Interviewer: The target is a DUF1795 domain-containing protein from Sphingobacteriales: MKIYLTLSFLLFLLPAFSQELFWLENGIKYDNSRVQPFMQSLSSKNDFVLAFRTYFTGEGASSAKYFILTGKDEQLRAYSYAKDMLIDLDLSPHSLEQIWKTFQQNDLFRIRDEKDIPNFCAKKYEIYESYTYEFTILSQGQIKVLSYYSPEYYIEACYGISERQNIINSVAIINLLVPGY

The starting minibinder is: MFLSSVKALLNAQLPLLGDNSEEIEKFIDKLEEYFLEKYEEFRKRGKSNPSERERIKKYLKEQREKVRK

Predicted starting complex, target first:
């Protein structure tokens, strides 16, 4: 009798652990005014939405082309969004899994944004006319934005910030597997 | 820096690619192309480790040889 109660308690905890895959560390609650309409629409149909873009200093933030990964009931889909057009990329299930596993292994749902890292040293080694990688993640009613300025440069100039490697790896898998990125 | 990314990405993908040597070699070719291009971008800015290009090529050559066996 006592052994069965202990085992039942452990089994009851298993479903809670599976839902933590989509929990955003340092996410904030969002409303529609903080999120572009295409992301809102995707978020209403999915367990998570992850939108990626690269932009350069001086470019308008709203003019970028996005790579988007979504998940619903363990089914992954990928899209491109540009100029008000959302296009299904029709990536194979294998490629989608490679991208998602890379994002998981690089802790995108867990890592801090660059500006929240103590002593991230952007001002000390400032460079001009460079790019920013941006991931926007919507999950469980929260949003997190990861904006890393030229992390390939700063990971050498200002070591000790492992999150830069996580971003570099996550961007690389998109470029490797997604045509046009 | 780039060599670390090459190793991390290949090691992360090997379990997903299984024993499919053709797909592993295609992925290695993509890794090499991408990161050698990134190296060249850094070289043009005067920020490159001269040995890193050769270390990436050597590492990936070794990985191709493992897959072919």
């Amino acid at each position: 009798m006592k052994i069965y109660l202990t085992l039942s308690f452990l089994l009851f905890l298993l479903p809670a652990f599976s839902q933590e895959l989509f929990w955003l560390e340092n996410g904030i609650k969002y409303d529609n005014s903080r999120v572009q309409p295409f992301m809102q629409s995707l978020s209403s149909k999915n367990d998570f939405v992850l939108a990626f873009r690269t932009y350069f200093t001086g470019e308008g933030a709203s003019s970028a082309k996005y790579f988007i990964l979504t998940g619903k009931d363990e089914q992954l889909r990928a899209y491109s969004y540009a100029k008000d057009m959302l296009i299904d990329l029709d990536l194979s299930p294998h490629s989608l899994e490679q991208i998602w596993k890379t994002f998981q292994q690089n802790d995108l749902f867990r890592i801090r944004d660059e500006k929240d890292i103590p002593n991230f040293c952007a001002k000390k080694y400032e460079i001009y006319e460079s790019y920013t990688y941006e991931f926007t993640i919507l999950s469980q009613g929260q949003i997190k934005v990861l904006s890393y300025y030229s992390p390939e440069y700063y990971i050498e100039a200002c070591y000790g910030i492992s999150e830069r490697q996580n971003i570099i790896n996550s961007v690389a898998i998109i470029n490797l597997l997604v045509p046009g990125y | 820096m780039f060599l670390s990314s090459v190793k991390a990405l290949l090691n992360a993908q090997l379990p997903l690619l299984g024993d499919n040597s053709e797909e592993i070699e295609k992925f290695i070719d993509k890794l090499e192309e991408y990161f050698l291009e990134k190296y060249e971008e850094f070289r043009k800015r005067g920020k490159s480790n001269p040995s890193e290009r050769e270390r990436i090529k050597k590492y990936l050559k070794e990985q191709r040889e493992k897959v072919r066996k």

Designer: All structures and binding outcomes here are computed, and none has been tested experimentally.

Interviewer: Is the binder likely to gain or lose affinity with histidine in place of Leu16 and glycine in place of Lys38?

Designer: Likely to lose a great deal, with no reliable pose. Leu16 packs against target Glu97, Gln98 and Lys101, and Lys38 forms a salt bridge with target Glu152. Either loss could be responsible.

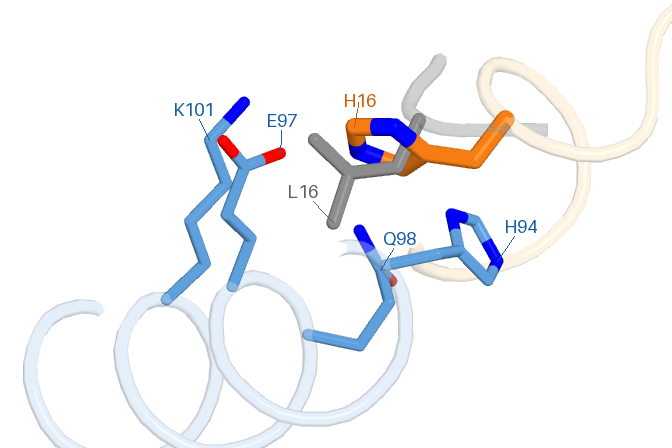
Histidine in place of Leu16 near Glu97, Gln98 and Lys101, with the old side chain gray, the new orange and target residues blue. The close-ups each come from a single predicted structure, whose polar contacts are dashed; the discussion ignores those that don't recur across predictions.

Interviewer: Do glutamine in place of Ala8 and phenylalanine in place of Leu17 make a better binder?

Designer: Yes, a far better one in the predictions, and it becomes the baseline. Gln8 hydrogen-bonds to target Asn169, which alanine only grazes. Phe17 keeps leucine's contact with target His94, offering a broader, aromatic surface. Either may help.

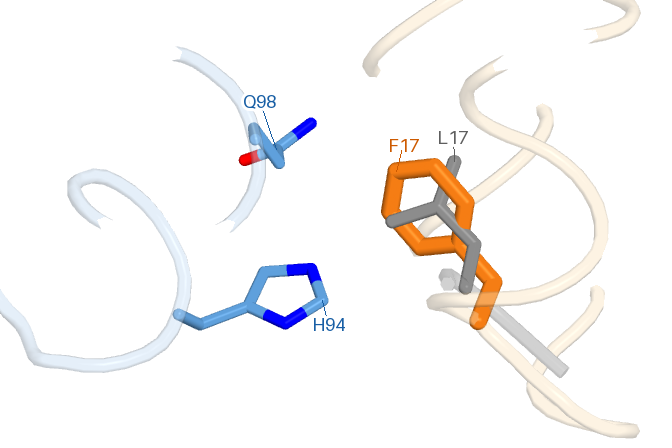
Phenylalanine in place of Leu17, with target His94 and Gln98.

Interviewer: Is it worse than the baseline with asparagine in place of Gln13?

Designer: No, it is predicted to bind better, so Asn13 stays. The shorter amide keeps hydrogen bonds to target Gln98 and Thr102 but gives up the Gln98 backbone. It may seat the first helix better, as binder Leu9 shifts onto Thr102.

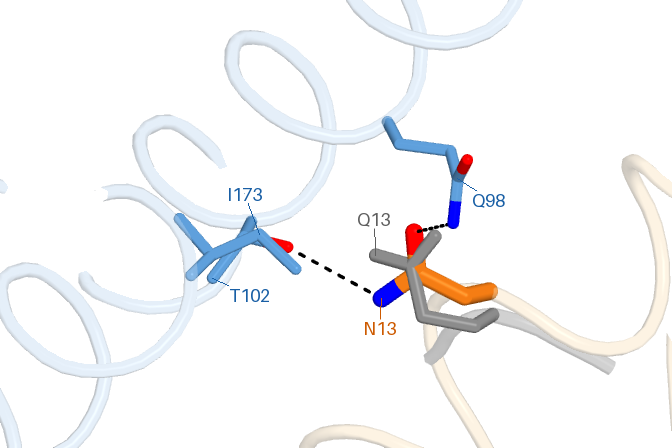
Asparagine in place of Gln13, with target Gln98, Thr102 and Ile173.

Interviewer: Does arginine in place of Phe2 impair binding?

Designer: Yes, severely in the model. Phe2, early in the first helix, packs against target Glu152. Arginine lies on target Ile155 instead and forms no salt bridge, suggesting that the ring's packing is worth more here than a positive charge.

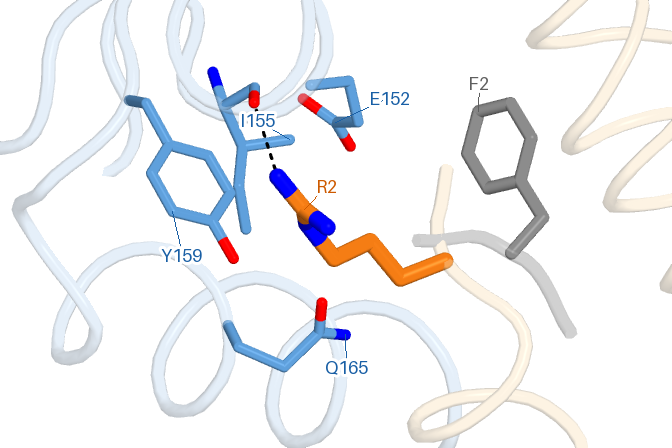
Arginine in place of Phe2, with target Glu152 and Ile155.

Interviewer: How does affinity fare with lysine in place of Met1, proline in place of Ser5, leucine in place of Phe27 and glutamine in place of Glu52?

Designer: It likely falls sharply, and no credible pose emerges. Proline cannot reproduce Ser5's hydrogen bonds to target Gln165 and Asn169. Packing by Met1 and Phe27 also changes, obscuring any benefit from removing Glu52's charge near target Glu156.

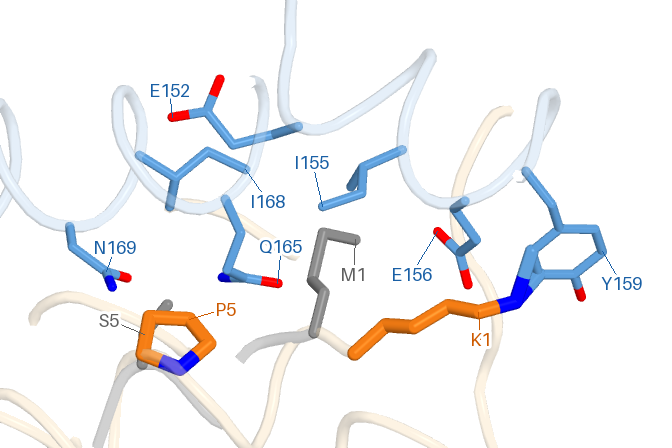
Lysine in place of Met1 and proline in place of Ser5, with target Glu156, Gln165 and Asn169.

Interviewer: Is the binder better with alanine in place of Ser4 and Gln8, phenylalanine in place of Asn13 and lysine in place of Arg45?

Designer: No, it is predicted to be far worse. Phe13 packs against target Gln98 and Ile173 but loses asparagine's hydrogen bonds, and Ala8 loses the bond to target Asn106. Those losses probably outweigh the peripheral changes at 4 and 45.

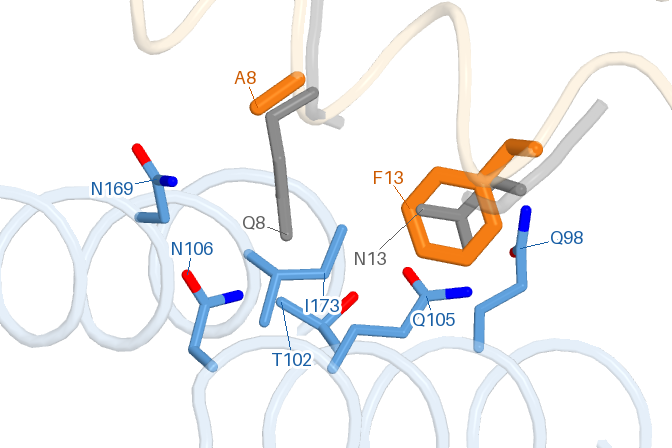
Phenylalanine in place of Asn13 and alanine in place of Gln8, with target Gln98, Thr102 and Asn106.

Interviewer: Is it worse than the baseline with arginine in place of Met1 and glutamine in place of Phe17?

Designer: Yes, it is expected to bind worse. Arg1 loses methionine's packing on target Glu152, Ile155 and Glu156, while Gln17 leaves target His94. Both trade nonpolar contact for polarity, apparently to little benefit.

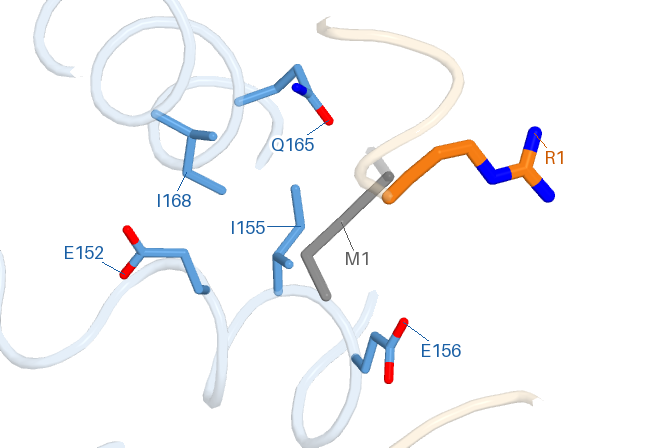
Arginine in place of Met1, with target Glu152, Ile155 and Glu156.

Interviewer: Do serine in place of Asn11, glutamine in place of Asn13, histidine in place of Phe42 and isoleucine in place of Lys47 impair binding?

Designer: Yes, modelled binding weakens. His42 swaps packing on target Glu152 for a bond to its backbone, Ile47 gains packing around target Tyr153, and position 11 stays out of contact. Restoring Gln13 undoes an earlier gain, which may contribute.

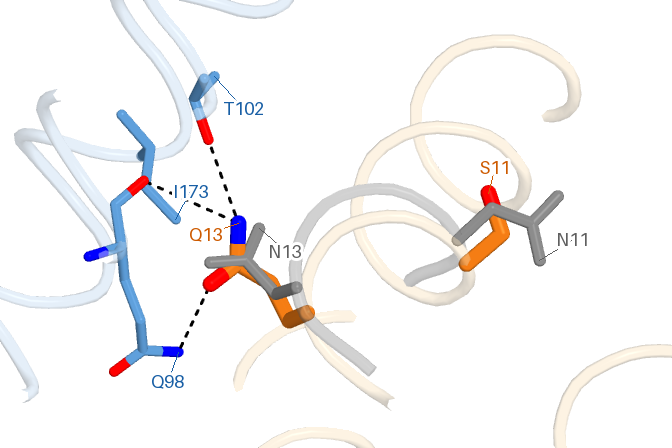
Glutamine in place of Asn13 and serine in place of Asn11, with target Gln98 and Thr102.

Interviewer: What happens to affinity with glycine in place of Ala12 and Ser51, lysine in place of Leu14 and leucine in place of Lys47?

Designer: It likely rises, and all four enter the baseline. Gly12's backbone hydrogen-bonds to target Gln105, which alanine only brushes. In the loop, Leu47 packs against target Tyr153, where lysine has no lasting contact. Positions 14 and 51 stay clear of the target, and no substitution can be credited alone.

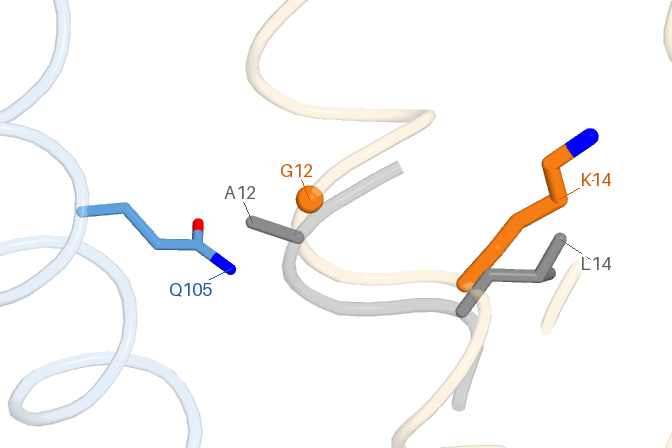
Glycine in place of Ala12 and lysine in place of Leu14, with target Gln105.

Interviewer: Do tryptophan in place of Phe2, asparagine in place of Ser5, aspartate in place of Leu9 and tyrosine in place of Phe27 improve the binder?

Designer: No, the prediction is far worse, with no dependable pose. Aspartate puts a charge where Leu9 packs against target Asn169, and the others enlarge side chains already in contact, so burial of charge or crowding could be responsible.

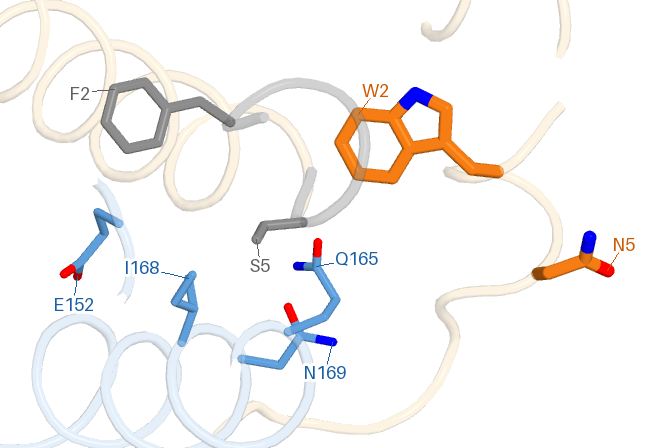
Tryptophan in place of Phe2 and asparagine in place of Ser5, overlaid on the baseline pose by target Glu152, Gln165 and Asn169.

Interviewer: Is it worse than the baseline with threonine in place of Tyr34?

Designer: Yes, predicted binding drops. From the second helix, Tyr34 packs against target Ala172, Asn175 and Leu176 and hydrogen-bonds to Asn175. Threonine loses that bond and the Ala172 contact, presumably through its shorter reach.

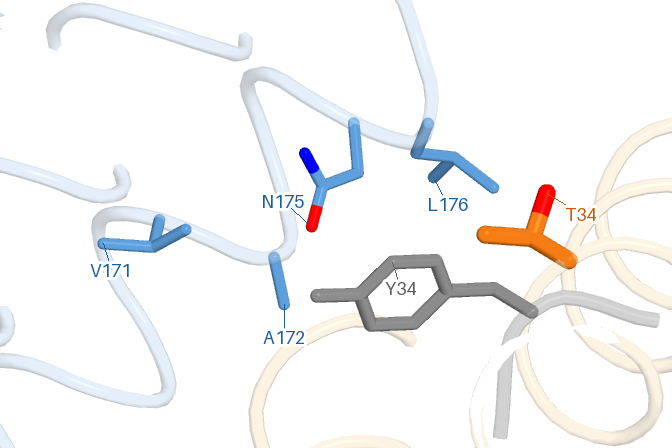
Threonine in place of Tyr34, with target Ala172, Asn175 and Leu176.

Interviewer: Do glutamate in place of Leu9, glutamine in place of Asn13, lysine in place of Phe27 and valine in place of Tyr34 impair binding?

Designer: Yes, the model shows a large loss and no trustworthy pose. Charges replace nonpolar contacts, including Phe27's with target Ile173 and Leu176, and valine lacks tyrosine's reach and hydroxyl. Several changes may contribute.

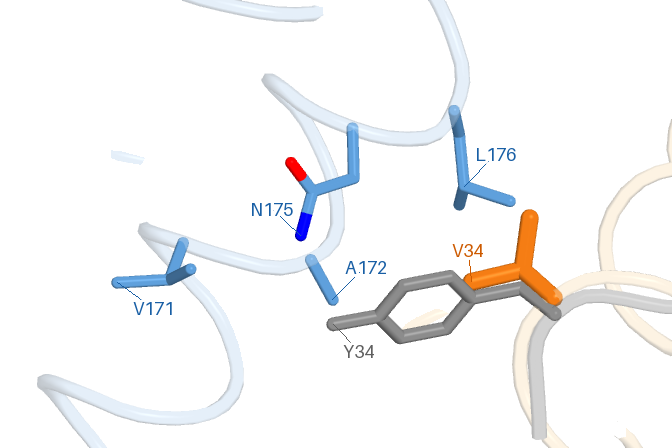
Valine in place of Tyr34, overlaid on the baseline pose by target Ala172, Asn175 and Leu176.

Interviewer: Which way does affinity go with asparagine in place of Phe17 and tyrosine in place of Phe42?

Designer: Likely down. Tyr42 keeps its packing on target Glu152 and Tyr153 and adds a hydrogen bond to target Ser150. Asn17, like glutamine earlier, loses target His94, making it the likelier cause.

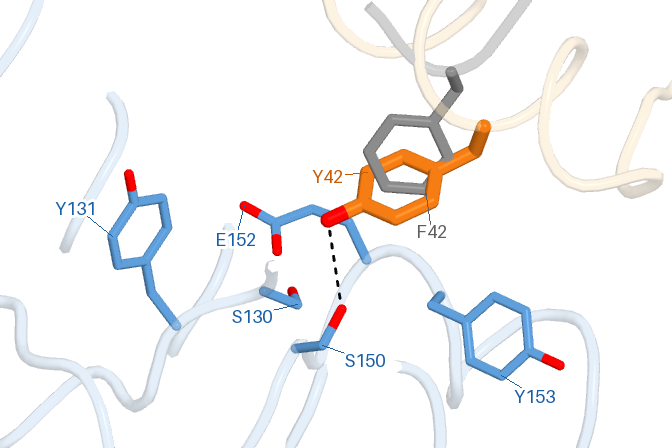
Tyrosine in place of Phe42, with target Ser150, Glu152 and Tyr153.

Interviewer: Do methionine in place of Ser5 and proline in place of Asn49 make a better binder?

Designer: No, a worse one by prediction. Met5 packs against target Gln165, Ile168 and Asn169, but that apparently cannot replace serine's hydrogen bonds. Pro49 loses just a glancing contact with target Glu156, though it could also alter the loop.

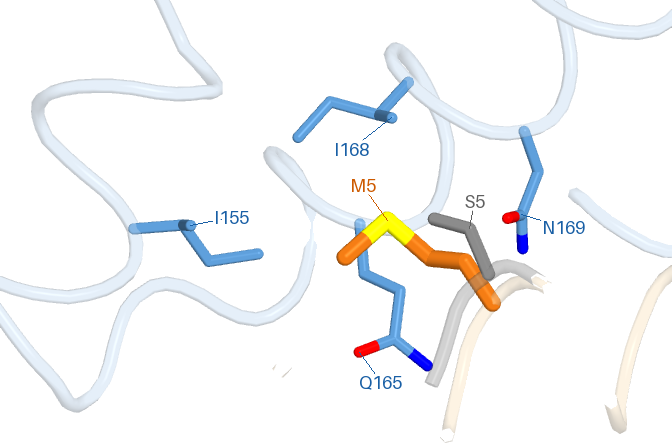
Methionine in place of Ser5, with target Gln165, Ile168 and Asn169.

Interviewer: Is it worse than the baseline with serine in place of Leu16, arginine in place of Lys30, methionine in place of Leu31 and phenylalanine in place of Tyr34?

Designer: Yes, far worse as modelled, with no convincing pose. Serine removes the bulk Leu16 lays against target Glu97, Gln98 and Lys101, and phenylalanine cannot hydrogen-bond to target Asn175. Residues 30 and 31 only skim the target, so seem less likely causes.

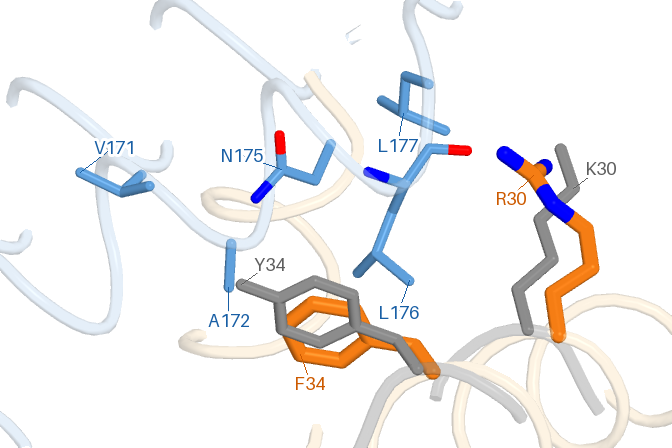
Phenylalanine in place of Tyr34 and arginine in place of Lys30, overlaid on the baseline pose by target Asn175, Leu176 and Leu177.

Interviewer: Do phenylalanine in place of Met1 and glutamate in place of Lys30 impair binding?

Designer: Yes, predicted binding falls steeply. Phe1 loses methionine's packing and backbone bond with target Glu156, and binder Lys38 loses its salt bridge. Glu30 remains marginal to the interface, but its reversed charge could matter too.

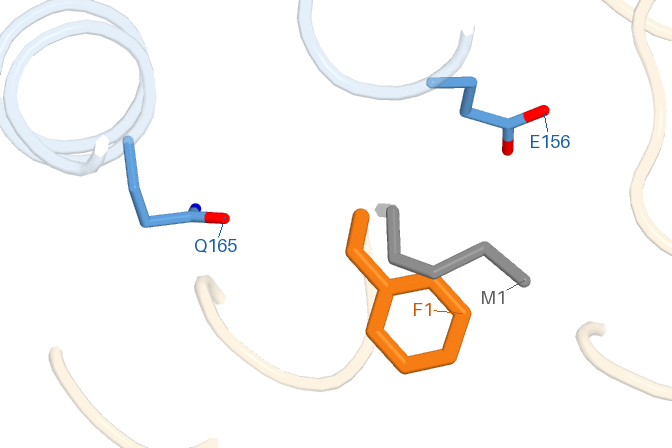
Phenylalanine in place of Met1, with target Glu156 and Gln165.

Interviewer: Is affinity gained or lost with proline in place of Ser5, arginine in place of Gly12, serine in place of Lys30 and leucine in place of Phe35?

Designer: Much is likely lost, and the pose is unresolved. Proline removes Ser5's hydroxyl and may distort the helix, arginine may crowd the close approach to target Gln105, and leucine replaces the ring resting on target Ala172.

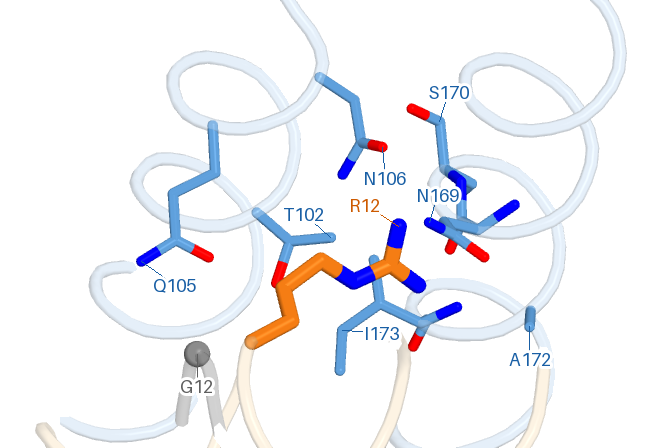
Arginine in place of Gly12, overlaid on the baseline pose by target Thr102, Gln105 and Asn106.

Interviewer: Do asparagine in place of Ser5 and tyrosine in place of Leu9 improve the binder?

Designer: No, it is predicted to be far worse, without a settled pose. Both original residues meet target Asn169, and larger replacements may not fit there.

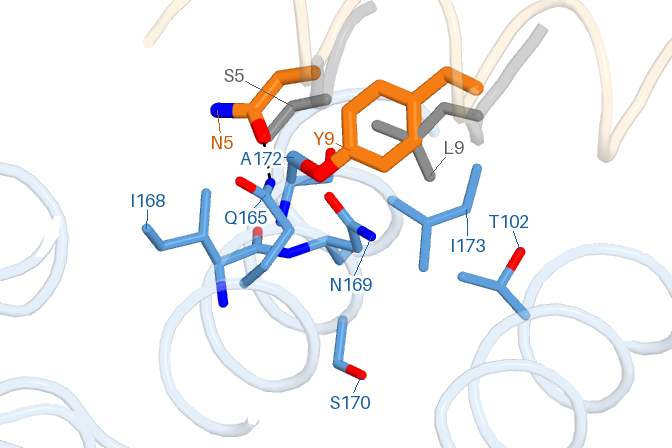
Tyrosine in place of Leu9 and asparagine in place of Ser5, with target Gln165 and Asn169.

Interviewer: Which design comes out best overall?

Designer: The one carrying Gln8, Gly12, Asn13, Lys14, Phe17, Leu47 and Gly51, with a confidently modelled interface and far better predicted binding than the start: MFLSSVKQLLNGNKPLFGDNSEEIEKFIDKLEEYFLEKYEEFRKRGLSNPGERERIKKYLKEQREKVRK

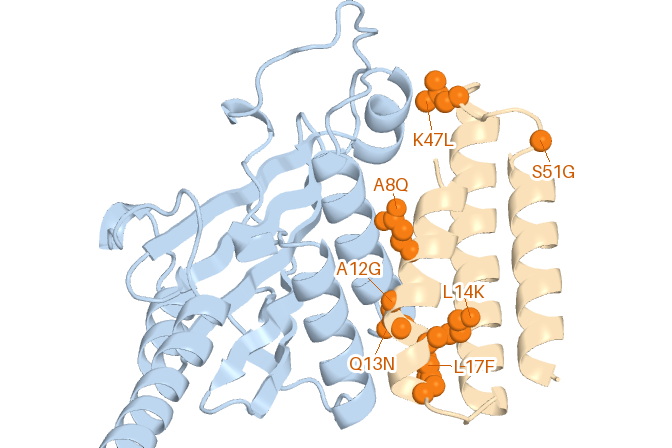
The final complex, with the target pale blue, the binder pale orange and side chains that differ from the start as orange spheres.

Interviewer: What does this target want from a binder?

Designer: Along the first helix, the predictions favor compact polar residues: Ser5 facing target Gln165 and Asn169, and Asn13 facing target Gln98 and Thr102. Gln8 and Gly12 add hydrogen bonds. Around them, Met1, Phe2, Leu9, Leu16 and Phe17 supply nonpolar packing.

On the second helix, they favor the aromatic Phe27, Tyr34 and Phe35 against the target's Ala172 to Leu176 stretch, with Tyr34 also bonding to target Asn175. Lys38 pairs with target Glu152, while Phe42 and Leu47 cover target Tyr153.

The evidence is clearest for Phe2, Asn13 and Tyr34, the positions varied alone. More tentatively, the predictions argue against proline or bulk at 5, charge or bulk at 9, polar side chains at 16 and 17, and replacing Met1.